The target is an SMI1/KNR4 family (SUKH-1) protein from Eubacteriales.

Target sequence: MWAKFDFNDPYEGEIIESINNIPIPVEYIDFMKKHNGGEGDTGKSWLLLYPFEELVEINEDYQEYLKDGFIIGSNGGGELFGINGDGKYFIVPDIVEEEYLTVIGNSIENLPEDINRYWSNQ

Starting nanobody, numbered sequentially along the chain: QVQLVESGGGLVQAGGSLRLSCAASGRTLRHYTMGWFRQAPGKERDIVAAIFGSKGRAYYADSVKGRFTISRDNAKNTVYLQMNSLKPEDTAVYYCNAGFGFGPYPGGSQSWGQGTQVTVSS

Folding the sequences together gives this model.
Amino acid sequence: MWAKFDFNDPYEGEIIESINNIPIPVEYIDFMKKHNGGEGDTGKSWLLLYPFEELVEINEDYQEYLKDGFIIGSNGGGELFGINGDGKYFIVPDIVEEEYLTVIGNSIENLPEDINRYWSNQ
Amino acid sequence: QVQLVESGGGLVQAGGSLRLSCAASGRTLRHYTMGWFRQAPGKERDIVAAIFGSKGRAYYADSVKGRFTISRDNAKNTVYLQMNSLKPEDTAVYYCNAGFGFGPYPGGSQSWGQGTQVTVSS
Repeated sequence: MWAKFDFNDPYEGEIIESINNIPIPVEYIDFMKKHNGGEGDTGKSWLLLYPFEELVEINEDYQEYLKDGFIIGSNGGGELFGINGDGKYFIVPDIVEEEYLTVIGNSIENLPEDINRYWSNQ
Repeated sequence: QVQLVESGGGLVQAGGSLRLSCAASGRTLRHYTMGWFRQAPGKERDIVAAIFGSKGRAYYADSVKGRFTISRDNAKNTVYLQMNSLKPEDTAVYYCNAGFGFGPYPGGSQSWGQGTQVTVSS
């Protein structure tokens, strides 16, 4: 549910198709062309979605720790969100180890609901 | 676990300026909502300013708007509070916080610095 999200303007820069050799889902790229990240309240979490142009730099810190995915956002308080090599969305503690990664969904459109479902089941 | 160290406090005359720094180690500040809080003797700890999101959006308490500026330097992993036009009522211990969230969000935990004393004499 993106209804109250404070979106950035559409992304108009160069389109890259992978980060750390992990494919970026086309549906994510299309979303970022309309809304280049932003921040907001999902209902059970804060969500900070990083602008597309920042993703390469952000993910330099995680090349050695996250072999099958990349980070796209955070909740501002100790958890990170990302996309794996299968195009699935995940949550992980910001001390990133793959064994702590939890897949929570499969589309950017559902990400706020998927985050809320994760926290409801905790 | 992020460790936070404040510096830059001291004694200053009314109308003067100070710049507080909050240096972080252990984790990058980019993923955290960062804030400055203050506590005067006999009072509760109150929010002063916060910096959100990848765009660096800032919030300020009404009592400091126009006088204080929060900023961050990702290269130095440091958050700043520039305090201008200081008044005796600004006298307090100032604390840096990482992981400050709004509302009853589950997950995450806050980290606090040790505090730095600011004393504004008339």

None of these binders has been made or tested, so every structure and binding effect is a prediction.

Round 1 changes the binder's arginine 30 to threonine and tyrosine 105 to arginine. Modelled in complex with the target, this variant is seemingly a weaker binder than the starting design, which remains our template, the best design so far. In the template, Arg30 forms a salt bridge with target Glu57 and rests against Ile58, while Tyr105 hydrogen-bonds to target Asp41 and lies along Lys44 and Ser45. The variant cannot be placed reliably, so its contacts are unknown.

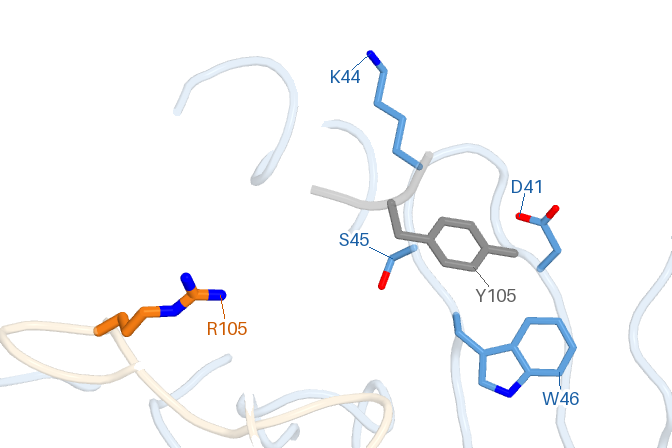
Tyrosine 105 (gray) to arginine (orange), overlaid on the template's pose, with target Asp41, Lys44, Ser45 and Trp46 in blue. Each close-up shows one of several predicted models, with close polar atoms joined by dashes; a bond that most other predictions lack is treated as absent in the text.

Round 2 takes tyrosine 32 to leucine, tyrosine 105 to tryptophan and proline 106 to aspartate. With these present, the binder's hold is predicted to loosen. Tyr32 normally covers target Gly77 and Gly78 and hydrogen-bonds to Asp94, while Pro106 leans on target Lys44 and Trp119. No dependable pose emerges, though a leucine side chain could not supply that hydrogen bond.

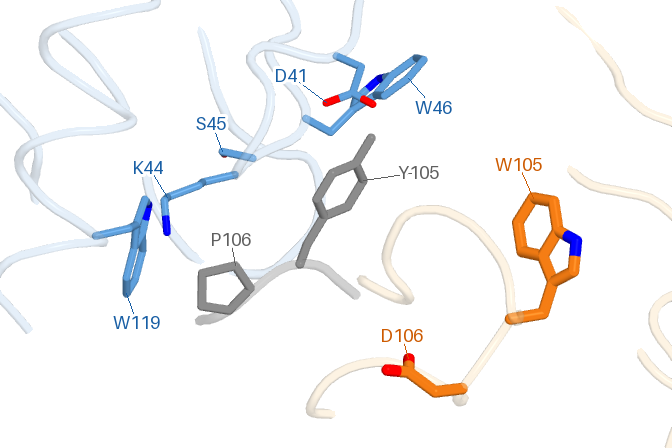
Tyrosine 105 to tryptophan and proline 106 to aspartate, overlaid on the template's pose near target Asp41, Lys44 and Trp119.

In round 3, tyrosine 32 to leucine and proline 106 to aspartate make predicted binding weaker. The pose is again uncertain, but this pair evidently does harm without the tryptophan. The cost may lie in losing the tyrosine's bond to target Asp94, the proline's fit against target Trp119, or both.

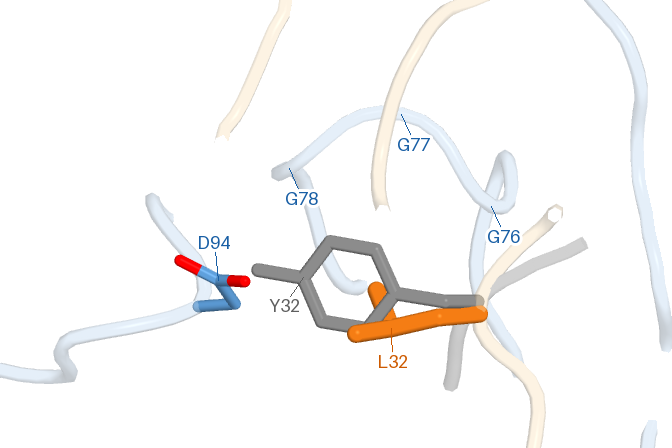
Tyrosine 32 to leucine, beside target Gly76, Gly77, Gly78 and Asp94.

If round 4's glycine 99 to alanine and glycine 107 to leucine are applied, binding is expected to go down. Gly99 only grazes target Gly76 and Gly77, and Gly107 brushes target Glu79 and Trp119. The binder's CDR3 loop may need glycine's small size or flexibility at one of these sites, though without a trustworthy pose that remains a guess.

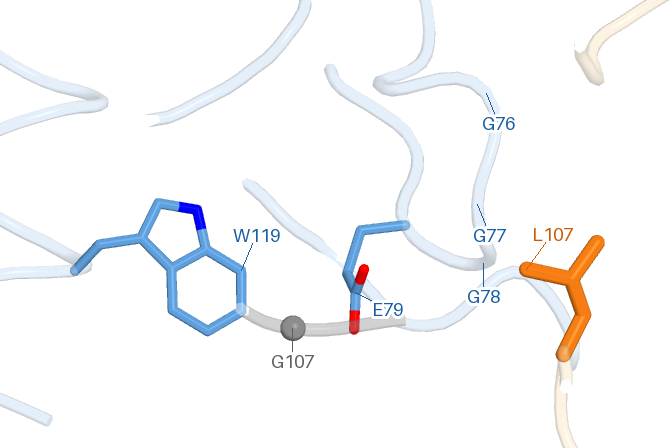
Glycine 107 to leucine, overlaid on the template's pose near target Glu79 and Trp119.

Round 5 combines histidine 31 to tyrosine, arginine 57 to tyrosine and glycine 101 to glutamine. Once these are in place, binding is expected to increase, and the variant becomes the template. His31 had hydrogen bonds to target Tyr50, Tyr62 and Ser74. In a shifted pose, Tyr31 instead lies against target Leu48 and Tyr50 and hydrogen-bonds to Glu54.

Position 57 gives up a salt bridge with target Asp6 for only glancing contact, while Gln101 reaches target Gly77 where glycine had no steady partner. Elsewhere, binder Arg27 moves from target Ile95 to Tyr62. With so much rearranged, no single substitution can take the credit.

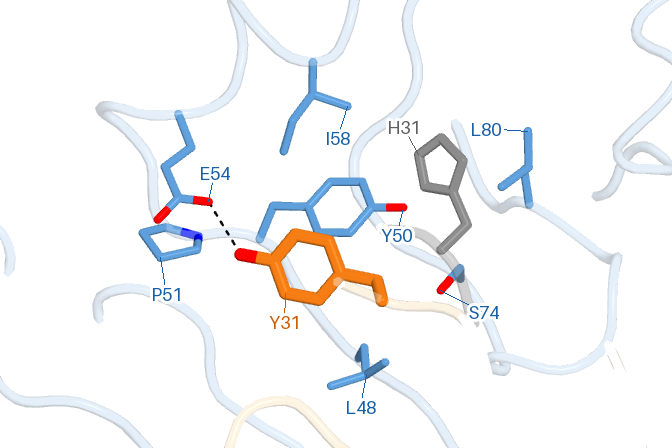
Histidine 31 to tyrosine, among target residues including Leu48, Tyr50, Glu54 and Ser74.

Round 6 changes arginine 27 to alanine and glycine 99 to serine, and the modelled variant appears to be a much weaker binder. Arg27 engages target Asp94 through both a salt bridge and a bond to its backbone, neither of which alanine's side chain can make. Serine also adds bulk beside target Gly76 to Gly78. Either could matter, and the variant has no reliable pose to consult.

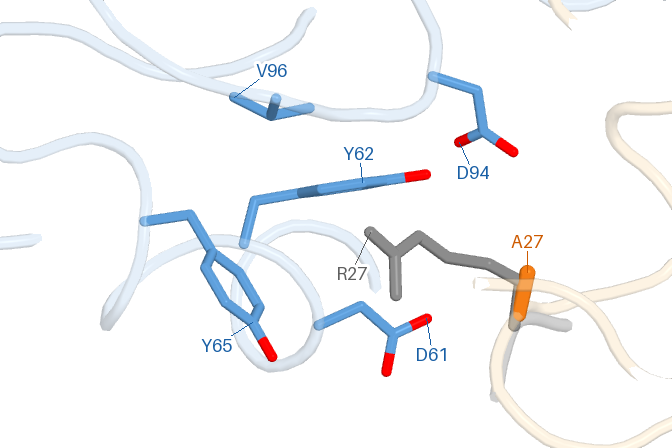
Arginine 27 to alanine, overlaid on the template's pose near target Tyr62 and Asp94.

Round 7 brings proline 104 to aspartate and tyrosine 105 to tryptophan. Provided both are present, the binder's hold is predicted to tighten, and both carry forward. Position 104 has no lasting target contact before or after. Trp105 covers the same patch as the tyrosine, target Asp41, Lys44, Ser45 and Trp46, but lacks the hydrogen bond to Asp41. Meanwhile, binder Phe52 settles against target Trp46 and binder Tyr57 against target Glu39, so the benefit may be partly indirect.

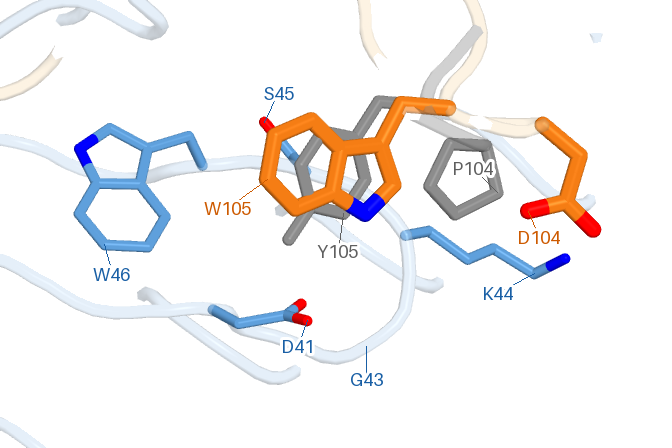
Tyrosine 105 to tryptophan and proline 104 to aspartate, with target Asp41, Lys44, Ser45 and Trp46.

In round 8, tyrosine 57 to glycine and glutamine 101 to arginine make computed binding far weaker. Where Gln101 only skims the surface, Arg101 gains a salt bridge with target Glu79 and hydrogen bonds to Asn75 and the Gly77 backbone. But Tyr57, by now bonded to target Asp6 and seated on Glu39 and Trp46, is gone, and binder Phe52, Ser54 and Lys55 lose contacts too. That damage across CDR2 probably outweighs anything the arginine offers.

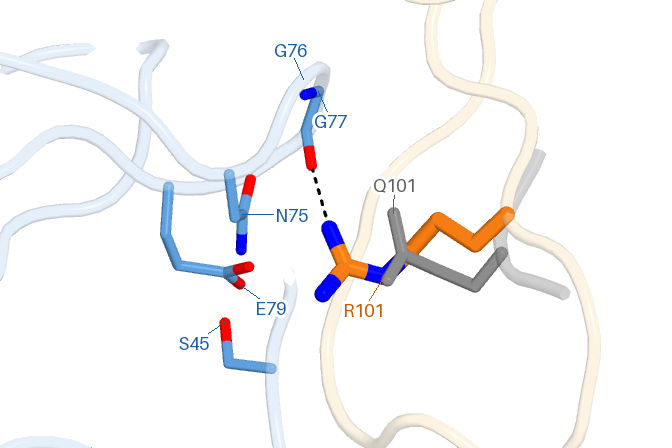
Glutamine 101 to arginine, with target Asn75, Gly77 and Glu79.

If phenylalanine 100 to leucine and proline 106 to glycine are applied, as in round 9, predicted binding goes up, giving a new template. Leu100 lightly touches target Gly76 and Gly77, where phenylalanine had no steady contact, and Gly106 gives up the proline's contact with target Trp119. The larger change is nearby: binder Phe102 moves onto target Asp41, Ser45 and Trp46 as Trp105 leaves most of that patch. A more flexible loop may permit the exchange.

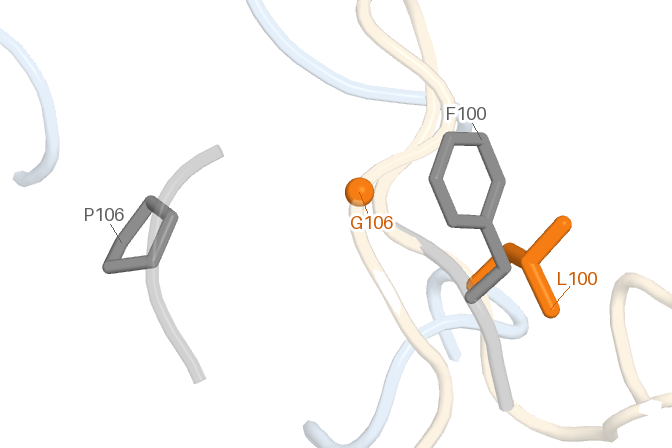
Proline 106 to glycine and phenylalanine 100 to leucine, with the previous binder overlaid on the new pose.

Round 10 tries threonine 33 to valine and tyrosine 57 to histidine. With these in place, binding is expected to decrease relative to the template. Val33 keeps the backbone hydrogen bond to target Gly76 and adds packing there. His57 still meets target Trp46 and now hydrogen-bonds to Glu39, but loses the bond to Asp6, and binder Ser54 slips off target Leu48. The smaller ring may span this site less well, although the valine could share the blame.

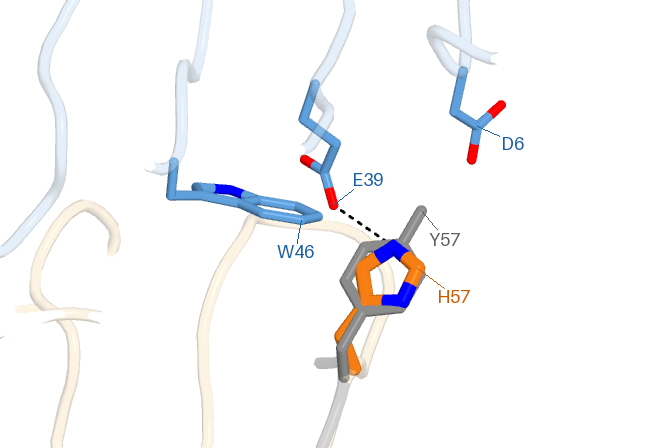
Tyrosine 57 to histidine, with target Asp6, Glu39 and Trp46.

Round 11 changes glycine 53 to alanine and serine 54 to tyrosine. Modelled with the target, this looks like a far weaker binder. In the template, Gly53 sits just at the surface of target Glu39 and Trp46, while Ser54 hydrogen-bonds to Glu39 and nestles against target Leu48. The variant finds no convincing pose, perhaps because this close-fitting turn has no room for the added bulk.

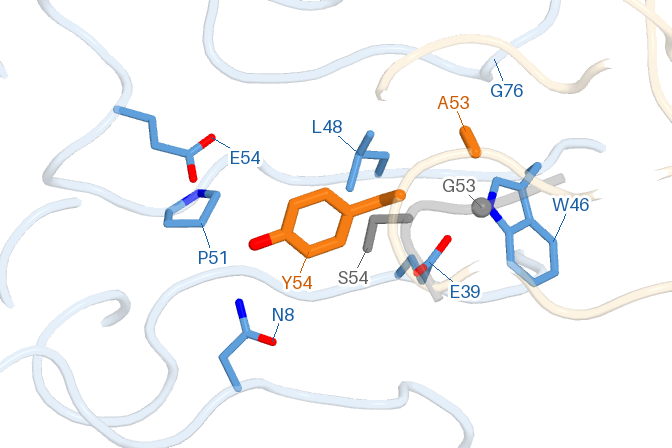
Serine 54 to tyrosine and glycine 53 to alanine, near target Glu39, Trp46 and Leu48.

Round 12 takes lysine 55 to arginine and phenylalanine 102 to threonine. With both present, the binder's grip is predicted to loosen. Arg55 keeps the lysine's salt bridge with target Asp6, adds another with Glu39 and hydrogen-bonds to Asn8. Thr102, however, loses the phenylalanine's seat on target Asp41, Ser45 and Trp46. Binder Trp105 returns to Asp41, but the new contacts apparently cannot make up for the missing ring.

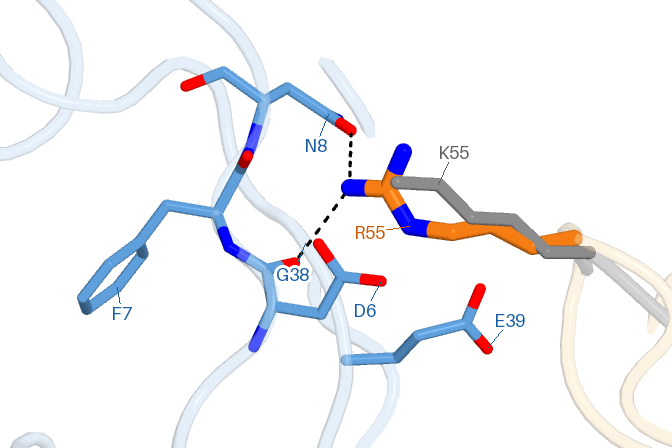
Lysine 55 to arginine, with target Asp6, Asn8 and Glu39.

In round 13, tyrosine 57 to alanine and phenylalanine 102 to leucine make modelled binding weaker. Both original rings touch target Trp46, and neither replacement keeps a steady contact with the target. The pose shifts, and binder Lys55 and Trp105 pick up hydrogen bonds to target Asn8 and Asp41, respectively. Leucine's failure to stay in contact suggests that position 102 needs a flat ring as well as hydrophobicity.

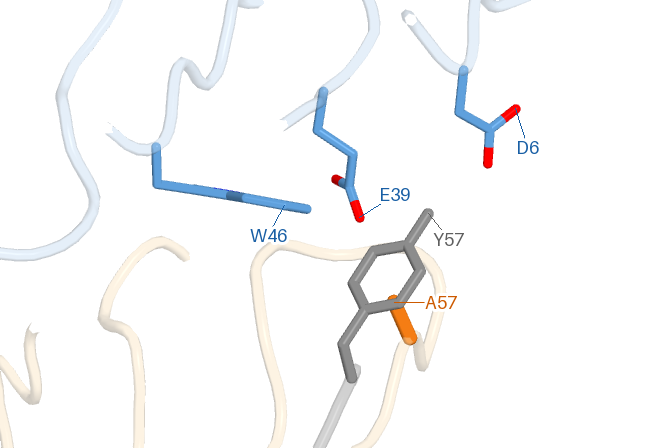
Tyrosine 57 to alanine, with target Asp6, Glu39 and Trp46.

If round 14's glycine 99 to glutamine and leucine 100 to histidine are applied, binding is expected to fall sharply. Gln99 goes beyond the glycine's light touch, pressing on target Gly77 and hydrogen-bonding to Asp94. His100 loses the leucine's slight contact, and binder Phe102 comes away from target Asp41 and Ser45. The pair may disturb the loop shape that holds Phe102 in position.

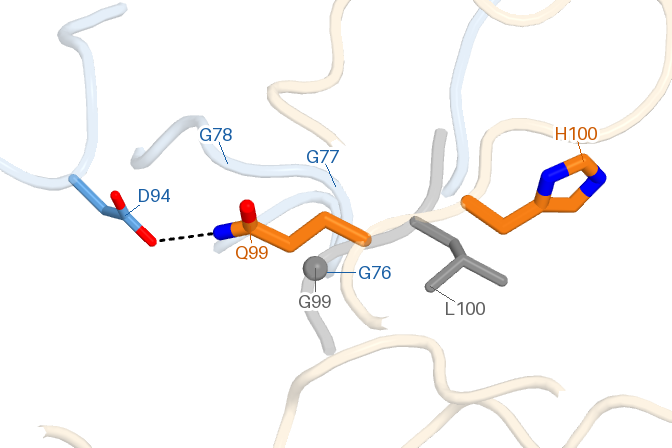
Glycine 99 to glutamine and leucine 100 to histidine, with target Gly76, Gly77, Gly78 and Asp94.

Round 15 changes tyrosine 57 to aspartate and leucine 100 to phenylalanine. Once both are made, predicted binding drops far below the template's. Asp57 keeps none of the tyrosine's contacts, and its charge is plausibly unwelcome beside target Asp6 and Glu39. Phe100 grazes target Gly76 and Gly77 much as leucine does, but the pose shifts and binder Phe102 again leaves target Asp41 and Ser45.

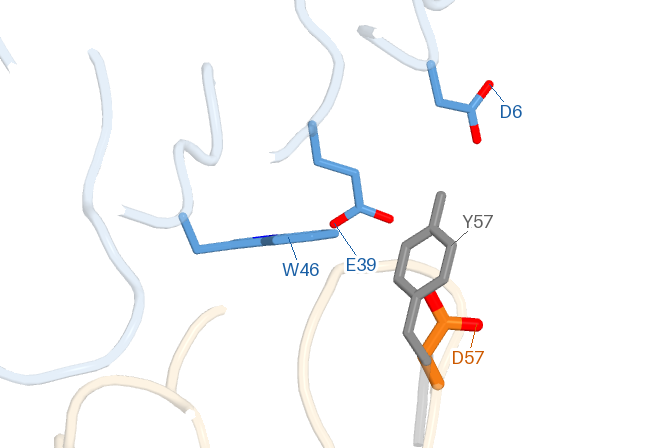
Tyrosine 57 to aspartate, with target Asp6, Glu39 and Trp46.

Round 16 pairs tyrosine 31 to arginine with serine 54 to aspartate. The modelled variant is seemingly a stronger binder, and both substitutions are kept. Arg31 preserves the packing against target Leu48 and Tyr50 and turns the hydrogen bond with Glu54 into a salt bridge, a natural role for a long chain with a charged tip.

Asp54 loses the serine's side-chain bond to target Glu39 but retains the backbone bond and the contact with Leu48. Next door, binder Lys55 gains hydrogen bonds to target Asn8 and the Asp6 backbone, plus packing against Glu39. Either substitution could account for the improvement.

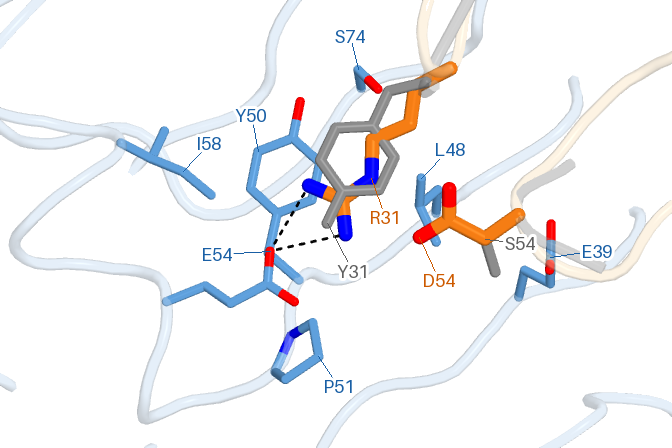
Tyrosine 31 to arginine and serine 54 to aspartate, with target Glu39, Leu48, Tyr50 and Glu54.

The round 16 design is the best overall. It carries the substitutions from rounds 5, 7, 9 and 16, has a confidently modelled interface, and is predicted to bind far better than the starting nanobody.

Final sequence: QVQLVESGGGLVQAGGSLRLSCAASGRTLRRYTMGWFRQAPGKERDIVAAIFGDKGYAYYADSVKGRFTISRDNAKNTVYLQMNSLKPEDTAVYYCNAGLQFGDWGGGSQSWGQGTQVTVSS

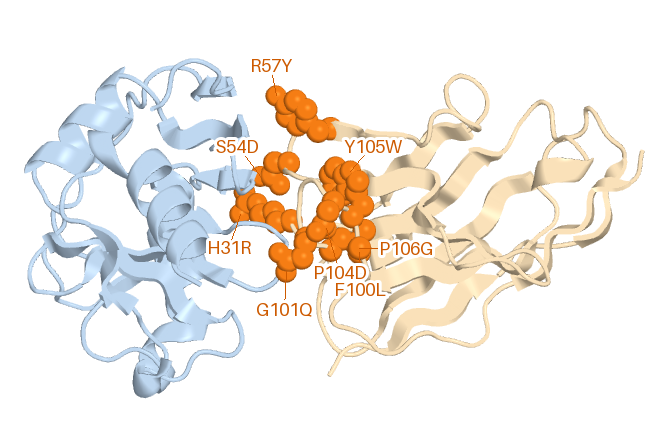
The final complex, with the target in pale blue, the binder in pale orange and the side chains that differ from the start as orange spheres.

For this target, the predictions favor a binder that gathers aromatic rings around target Trp46 and offers hydrogen-bond donors or positive charges to the acidic residues nearby. Binder Phe52, Tyr57 and Phe102 supply the rings, with Tyr57 also bonding to target Asp6. Long, positive side chains suit binder positions 31 and 55, facing target Glu54 and Asp6, respectively. Binder Tyr32 bonds to target Asp94, while the backbone at binder position 33 holds target Gly76, and at 54 and 55 holds target Glu39. The favored designs also keep compact residues at binder positions 53 and 54 and glycine at 99, and Phe102 reaches its patch with Leu100 and Gly106 present.

Because the substitutions come in groups, the warnings about single positions are inferences. The predictions argue against shrinking the binder's Tyr57 or Phe102, placing a negative charge at 57, crowding the turn at 53 and 54, or replacing Gly99, and they suggest caution with Arg27 and Tyr32. They also disfavor gaining a salt bridge at one site while giving up a well-seated aromatic ring at another.